User: The target is a helix-turn-helix transcriptional regulator from Auritidibacter, possibly just one domain of it.

Target sequence: MNINTERAIAKKIQQLRLTRGWTYQALADRMKEAGHHIDPSGIHKTEKAGRRITVNELIGYTRAFDIRVTQLLGEPETPQEIAKHQNHKNLERLRHIAETAQHLYTQALQDTIGEQP

Starting nanobody, numbered sequentially along the chain: QVQLVESGGGLVQAGASLRLSCAASGSLSSDDINRMGWYRQAPGKQRELVAAIGGYLGTTNYADSVKGRFTISRDRAKNMVYLQMNSLKPEDTAVYYCNFIYDYGGNVVDSWGQGTQVTVSS

Predicted starting complex, target first:
């Protein structure tokens, strides 16, 4: 599941603001232009102090940044993406098994050589 | 992260036009792009925003000094951004940098191109 927590959304809002070089006031102004009032202190608290994000504010952020709501909320994984992730985990597991088998073989060989007078 | 490649710079006379292009290398979905833009830096000056275009609705933003002369556009299918520069003036002389802001690994990051020189002679 690729849906973001509210904390993760707040971090993304900060990243979006900072990469644009925007102050809290500049973001608040753009939110207001989009019809969603929030004070600069509210944005600061959202980023830093765990202030909750209302649905209306979330929409305002997407309009202010000109991004899709899924870029803040995340998207559910598709069946193809789920299968791809499972294949990667399977390969990781198989690599671990192969590495363990190689180690055990090397250890057994060393033990056999060391036992020979 | 992706690497950005600018092209289209050069030496031109005042009044001429140039078109800058920027392409992202690597695997980047257009849905992951938050914003694309062009910045410039003249010798002895700070880097300044020239134009930007938003990732979703394509809202554009221009520096006052280029409004009416420069147009930013994008190709969503190719993850390319363009800057059409018309009626060039000597004061437009600068290194122009492409900037992409995008989602990567659960974070918002940006990448910058190496820059392309635009020189406008009298």
């Amino acid at each position: 599941m690729n849906i973001n927590t509210e904390r993760a959304i707040a971090k993304k809002i900060q990243q979006l603001r900072l990469t644009r070089g925007w102050t809290y006031q500049a973001l608040a102004d753009r939110m207001k232009e989009a019809g969603h009032h929030i004070d600069p202190s509210g944005i600061h608290k959202t980023e830093k102090a765990g202030r909750r994000i209302t649905v209306n504010e979330l929409i305002g952020y997407t309009r202010a940044f000109d991004i899709r709501v899924t870029q803040l909320l995340g998207e559910p994984e598709t069946p193809q993406e789920i299968a791809k992730h499972q294949n990667h985990k399977n390969l990781e597991r198989l690599r671990h098994i192969a590495e363990t088998a190689q180690h055990l073989y090397t250890q057994a060989l060393q033990d056999t050589i060391g036992e020979q007078p | 992260q992706v690497q950005l490649v600018e092209s289209g710079g050069g030496l031109v006379q005042a009044g001429a036009s140039l078109r800058l292009s920027c392409a992202a290398s690597g695997s980047l979905s257009s849905d992951d792009i938050n914003r694309m833009g062009w910045y410039r830096q003249a010798p002895g000056k700070q880097r300044e925003l020239v134009a930007a275009i938003g990732g979703y609705l394509g809202t554009t933003n221009y520096a006052d000094s280029v409004k009416g002369r420069f147009t930013i556009s994008r190709d969503r299918a190719k993850n390319m951004v363009y800057l059409q520069m018309n009626s060039l003036k000597p004061e437009d002389t600068a290194v122009y940098y492409c900037n992409f802001i995008y989602d990567y690994g659960g974070n918002v990051v940006d990448s910058w191109g190496q820059g392309t020189q635009v020189t406008v002679s009298s």

Advisor: All structures and binding effects here are computed predictions, not experimental measurements.

User: In the first trial, which direction does predicted binding move with V108W?

Advisor: Sharply downward. The binder's Val108, in CDR3, rests against Lys12, Gln15 and Leu16 on a target helix, and its backbone hydrogen-bonds to Gln15. With tryptophan, no reliable binding pose emerges, possibly because the large ring cannot fit there.

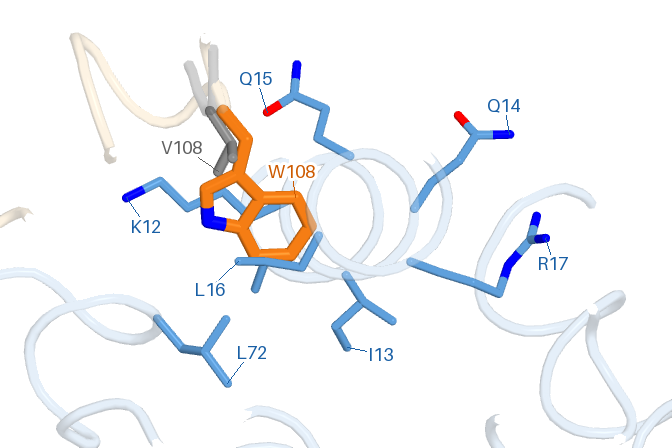
V108W laid onto the parent's pose near target Lys12, Gln15 and Leu16, with the old side chain gray, the new one orange and target residues blue. In every panel, a dashed line is a polar contact in that particular model; the description keeps to bonds found in a majority of the models.

User: Is the V108R variant predicted to be worse at binding than the parent sequence?

Advisor: Yes, far worse, and again the pose is uncertain. Arginine puts a long, positive side chain where valine meets the target's hydrophobic Leu16 and positive Lys12. The site seems to prefer something compact and nonpolar, so Val108 stays.

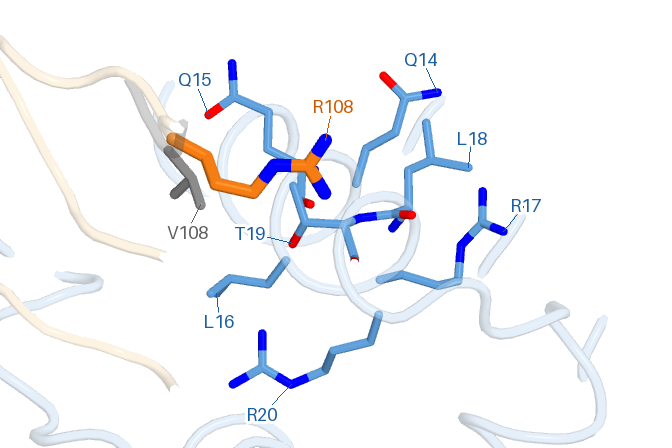
V108R laid onto the parent's pose near target Gln15, Leu16 and Thr19.

User: If N34L and N107Y were made together, would the binder be expected to lose grip?

Advisor: No, its predicted grip would tighten. In CDR1, Leu34 gives up asparagine's hydrogen bond to the target's Gln71 and its contact with Leu16, but lies against Ile67 and Gln71 and keeps the backbone bond to Arg20. In CDR3, Tyr107 trades a hydrogen bond to Gln15 for contact with Pro76 and Ile82.

Elsewhere, the binder's Asp32 forms a salt bridge with Lys89, Tyr104 meets Ile82, and Gly105 bonds backbone to backbone with Glu77, while Val108 loses its bond to Gln15. Better nonpolar contact may explain the gain, though neither mutation can take sole credit. Both enter the parent sequence.

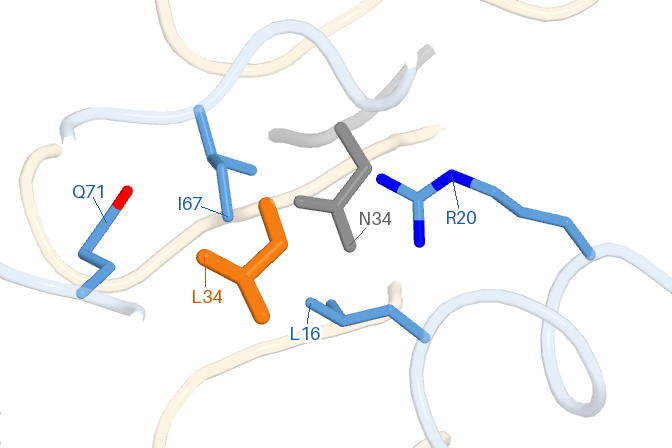
N34L with target Leu16, Arg20, Ile67 and Gln71.

User: With L34V and G106F, does the modelled binder still hold onto the target as well as before?

Advisor: No, it is predicted to hold on less well. The shorter Val34 keeps the target's Ile67 but loses Arg20 and Gln71. In CDR3, Gly106's backbone bond to Lys12 gives way to one from Phe106 to Gln15. The pose shifts, making new contacts with the target's Glu92, Arg93 and His96 while the binder's Asp31 leaves Gln71, Asp32 leaves Lys89 and Tyr104 leaves Ile82. Either mutation could be responsible, and neither is kept.

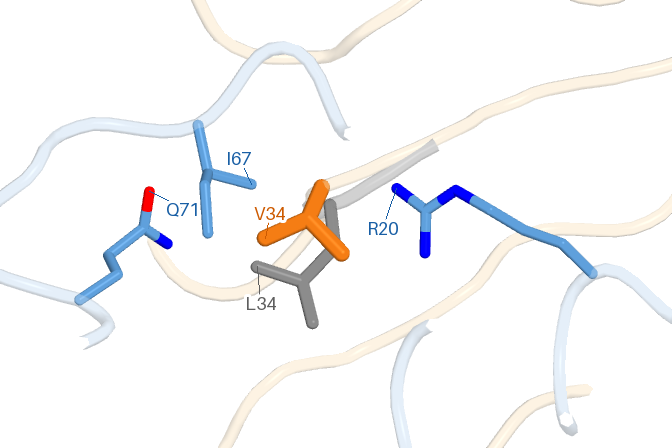
L34V near target Arg20, Ile67 and Gln71, with the old binder laid onto the new pose.

User: True or false: N61L with G106L changes predicted binding very little.

Advisor: False; predicted binding deteriorates. Position 61, in CDR2, only grazes the target's Arg30 with either residue. Leu106 loses the backbone bond to Lys12 and merely brushes Asn4 and Gln15. The binder's Val108 regains its bond to Gln15, but the links to the target's Glu77, Ile82 and Lys89 from Gly105, Tyr104 and Asp32 disappear. The loop may need glycine's flexibility at 106, although neither trial changes it alone. Both mutations are dropped.

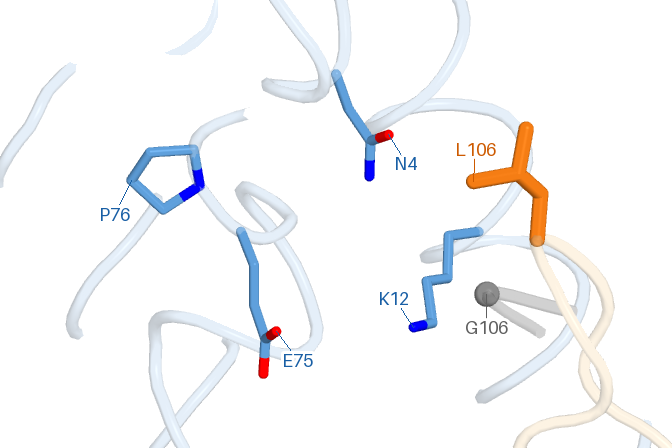
G106L with target Asn4, Lys12, Glu75 and Pro76.

User: Is modelled binding impaired by G54Y?

Advisor: Yes, severely impaired in the prediction. The binder's Gly54 makes only glancing contact with the target's Asp66, and tyrosine leaves no dependable pose. However, Gly54 directly precedes the CDR2 stretch whose backbone surrounds Asp66, so a ring here may crowd or reshape that loop. Glycine stays.

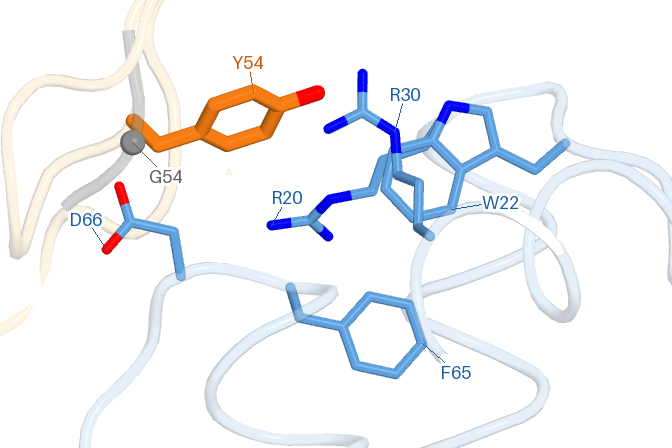
G54Y with target Arg20, Trp22, Phe65 and Asp66.

User: Which direction does predicted binding move with T59P?

Advisor: Upward. The binder's Thr59, in CDR2, hydrogen-bonds to the target's Asp66 through both backbone and side chain. Proline can donate neither bond and simply leans against Asp66, but the backbones of the binder's Gly55 and Tyr56 gain bonds to that residue. Proline's rigid ring may hold the loop in a shape that cradles the carboxylate. T59P joins the parent sequence.

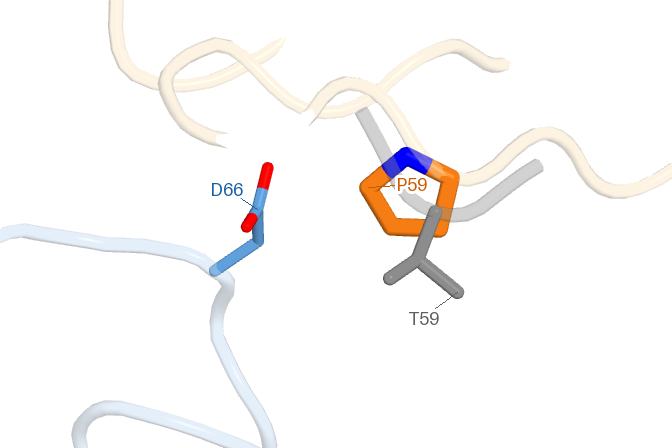
T59P with target Asp66.

User: Is the G54D variant expected to be worse at binding than the parent sequence?

Advisor: Yes, far worse, with no trustworthy pose. Aspartate could repel the target's nearby Asp66, but uncharged tyrosine fares badly too. The likelier shared cause is that this spot needs glycine's tiny size or backbone freedom. Gly54 remains.

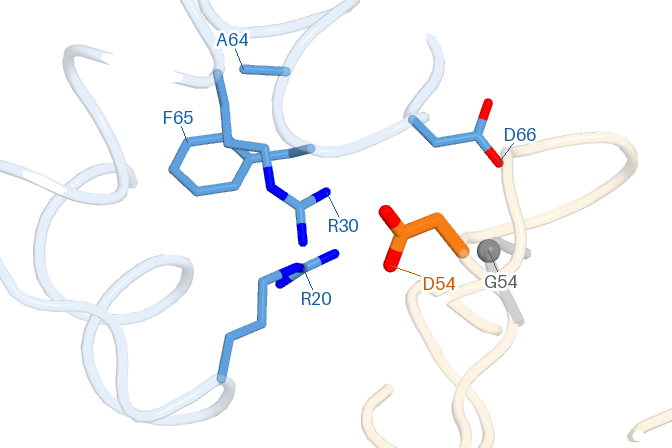
G54D laid onto the parent's pose near target Phe65 and Asp66.

User: If the G105Y variant were made, would it be expected to lose grip on the target?

Advisor: No, its modelled grip would tighten. Tyr105 in CDR3 keeps glycine's backbone bond to the target's Glu77 and adds a ring that nestles against Glu77 and the helix bearing Ile82, His85 and Gln86. The binder's Tyr104 exchanges its Ile82 contact for a hydrogen bond to Gln86, and Tyr107 bonds to Glu77's backbone. Covering this surface apparently outweighs losing the salt bridge between the binder's Asp32 and Lys89. G105Y is carried forward.

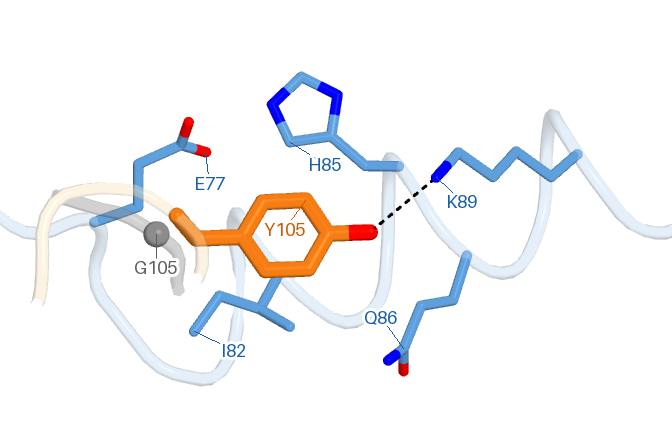
G105Y with target Glu77, Ile82, His85 and Gln86.

User: Does the Y107V variant still hold onto the target as well in the prediction?

Advisor: No, its predicted hold is weaker. Valine still touches the target's Pro76 but lacks tyrosine's hydroxyl and loses the bond to Glu77's backbone. The binder's Ile101 and Asp110 also come away from Arg20 and Thr19. Tyrosine's reach and polar tip both seem useful, and it stays.

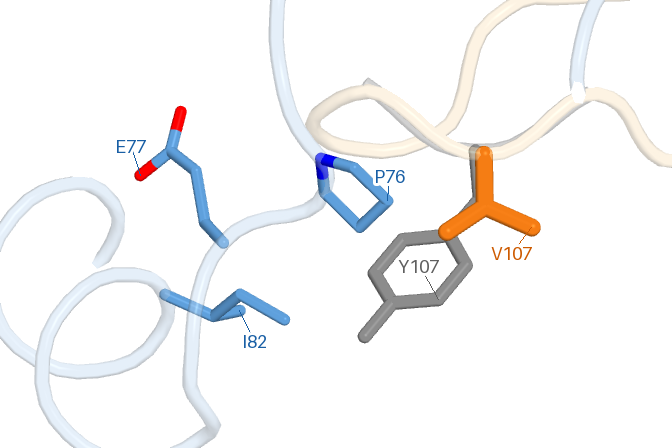
Y107V with target Pro76, Glu77 and Ile82.

User: True or false: Y56D changes predicted binding very little.

Advisor: False; predicted binding deteriorates greatly, and no clear pose is found. The binder's Tyr56, in CDR2, lies across the target's Asp66, Ile67 and Arg68 while its backbone bonds to Asp66. Aspartate removes that broad surface and brings a negative charge near Asp66, either of which could do the damage. Tyr56 is retained.

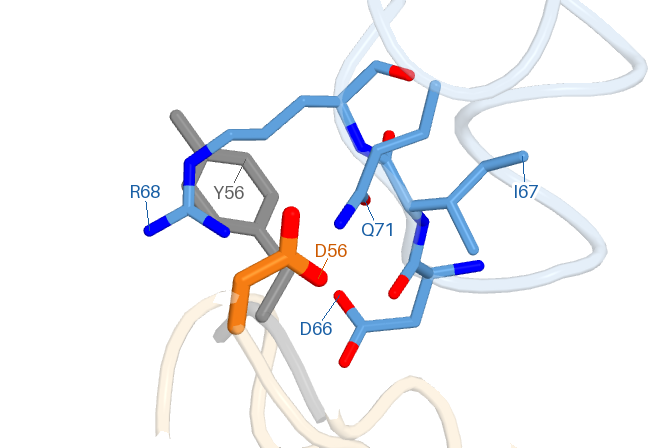
Y56D laid onto the parent's pose near target Asp66, Ile67 and Arg68.

User: Is modelled binding impaired by N61S?

Advisor: No, it is predicted to be preserved. The shorter serine gives up asparagine's faint contact with the target's Arg30, and the binder's Ile101 slips off Arg20. Position 61 appears to be peripheral. With no gain, the parent sequence is unchanged.

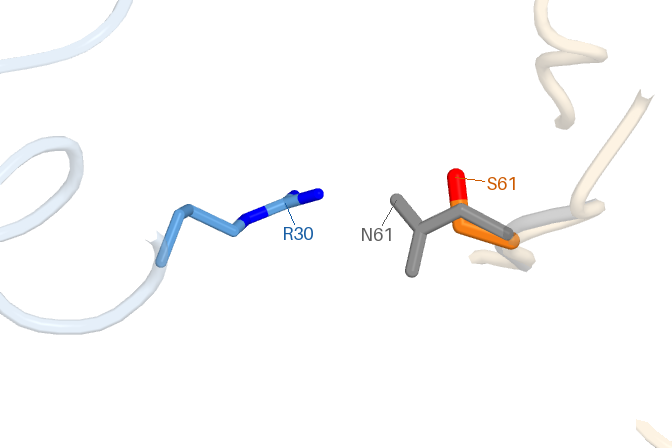
N61S with target Arg30.

User: Which direction does predicted binding move with Y105L?

Advisor: Downward. Leu105 makes no lasting contact, losing tyrosine's hold on the target's Glu77, Ile82, His85 and Gln86. The binder's Tyr104 also leaves Gln86, and Tyr107 leaves Pro76 and Glu77. A salt bridge from the binder's Asp103 to Lys12 does not compensate. Hydrophobicity alone seems insufficient, and the flat ring may steady this whole stretch of CDR3. Tyr105 stays.

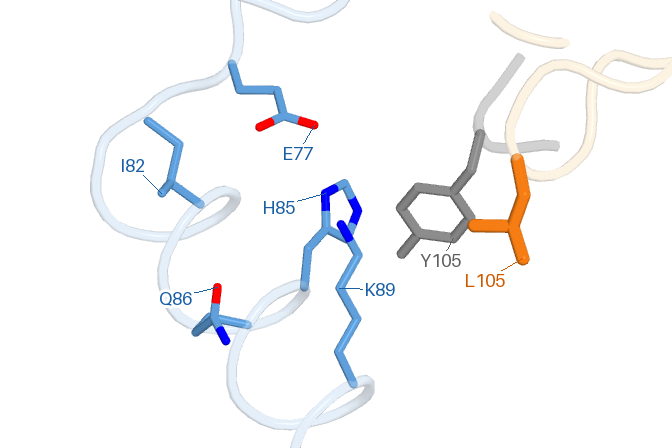
Y105L with target Glu77, Ile82, His85 and Gln86.

User: Is the R35E variant predicted to be worse at binding than the parent sequence?

Advisor: Yes, worse. The binder's Arg35, in CDR1, lies against the target's Arg20 despite their like charges. Glutamate turns that into a salt bridge, and the binder's Leu34 gains a backbone bond to Arg20. However, Tyr56 loses its backbone-to-backbone bond with the target's Asp66, and Asp110 leaves Thr19. Those losses may outweigh the new charge pair, though the contacts do not settle it. Arg35 is kept.

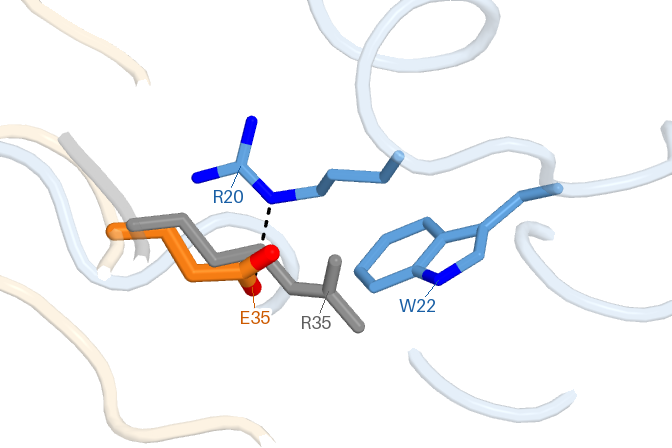
R35E with target Arg20 and Trp22.

User: If the V108I variant were made, would it be expected to lose grip?

Advisor: No, its predicted grip stays about the same. Isoleucine meets the target's Lys12, Gln15 and Leu16 just as valine does. The binder's Tyr104 picks up Ile82, while Ile101 loses Arg20. The site seems to accommodate one extra carbon without rewarding it, so Val108 remains.

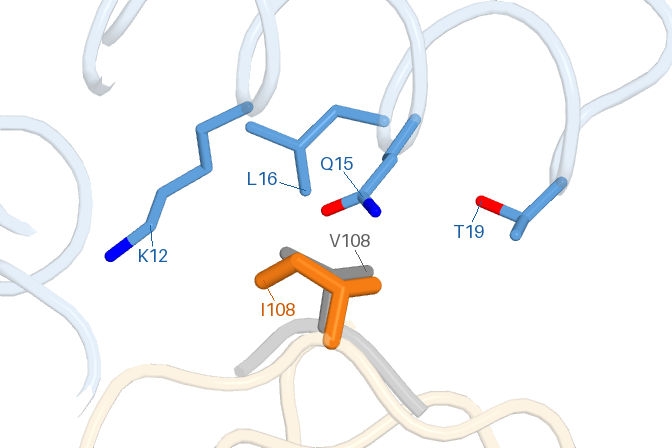
V108I with target Lys12, Gln15, Leu16 and Thr19.

User: Does the modelled N61Q variant still hold onto the target as well as before?

Advisor: Yes, about as well in the prediction. The longer glutamine reaches the target's Arg30 and forms a hydrogen bond. At the edge of the interface, where water competes, such a bond probably adds little. The mutation is not adopted.

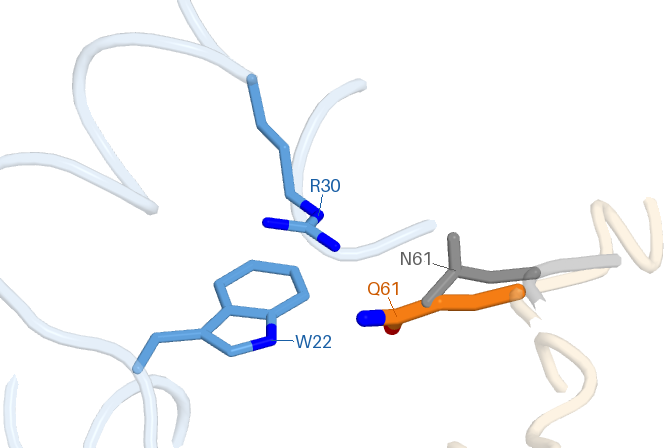
N61Q with target Trp22 and Arg30.

User: True or false: Y56F changes predicted binding very little.

Advisor: True. Phenylalanine keeps the backbone bonds to the target's Asp66 and covers Asp66, Ile67 and Arg68. The binder's Ile101 and Asp110 lose touch with Arg20 and Thr19 at no evident cost. Taken with Y56D, this suggests that the ring matters and the hydroxyl is dispensable. The parent sequence keeps Tyr56.

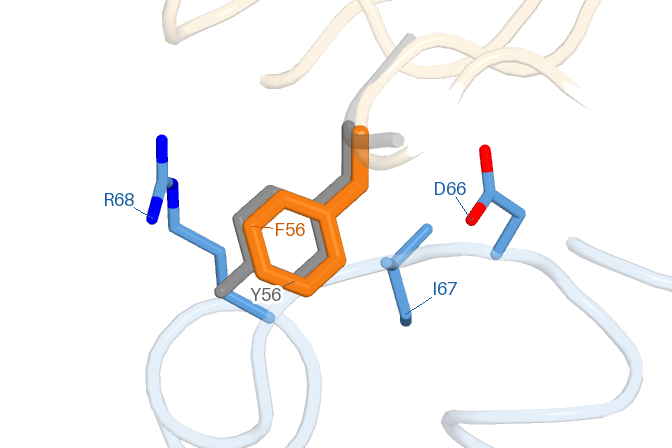
Y56F with target Asp66, Ile67 and Arg68.

User: Which design comes out best overall?

Advisor: The one carrying N34L, T59P, G105Y and N107Y. It is predicted to bind far better than the starting nanobody, with a confidently modelled interface.

Final sequence: QVQLVESGGGLVQAGASLRLSCAASGSLSSDDILRMGWYRQAPGKQRELVAAIGGYLGPTNYADSVKGRFTISRDRAKNMVYLQMNSLKPEDTAVYYCNFIYDYYGYVVDSWGQGTQVTVSS

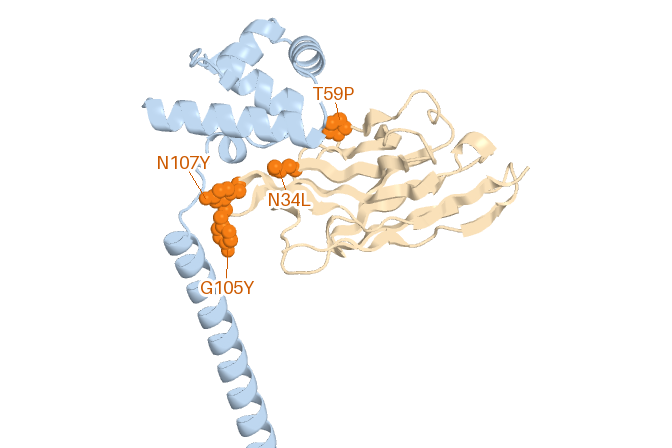
The whole final complex, with the target pale blue, the binder pale orange and the side chains that differ from the start as orange spheres.

User: What does this target want from a binder?

Advisor: The predictions favor a CDR2 backbone that wraps around the target's Asp66, with glycine at binder position 54, proline at 59, and tyrosine or phenylalanine at 56 to cover Asp66 through Arg68.

In CDR3, they favor tyrosine at 105 against the target's Glu77, Ile82, His85 and Gln86, and tyrosine at 107 beside Pro76 and Glu77. Position 108 suits valine or isoleucine against Lys12, Gln15 and Leu16. Leucine at 34, beside the target's Ile67 and Gln71, and glycine at 106 also look preferable, though they are only tested in paired mutations. The binder's Asp31 pairs with the target's Arg68 but is never varied, and position 61 tolerates serine or glutamine.

The predictions argue against tryptophan or arginine at binder position 108, tyrosine or aspartate at 54, and swapping the rings at 56, 105 and 107 for the smaller nonaromatic residues tried. They also disfavor glutamate at 35, despite its salt bridge. Overall, they reward loop shape and well-fitted rings more than an isolated new polar contact.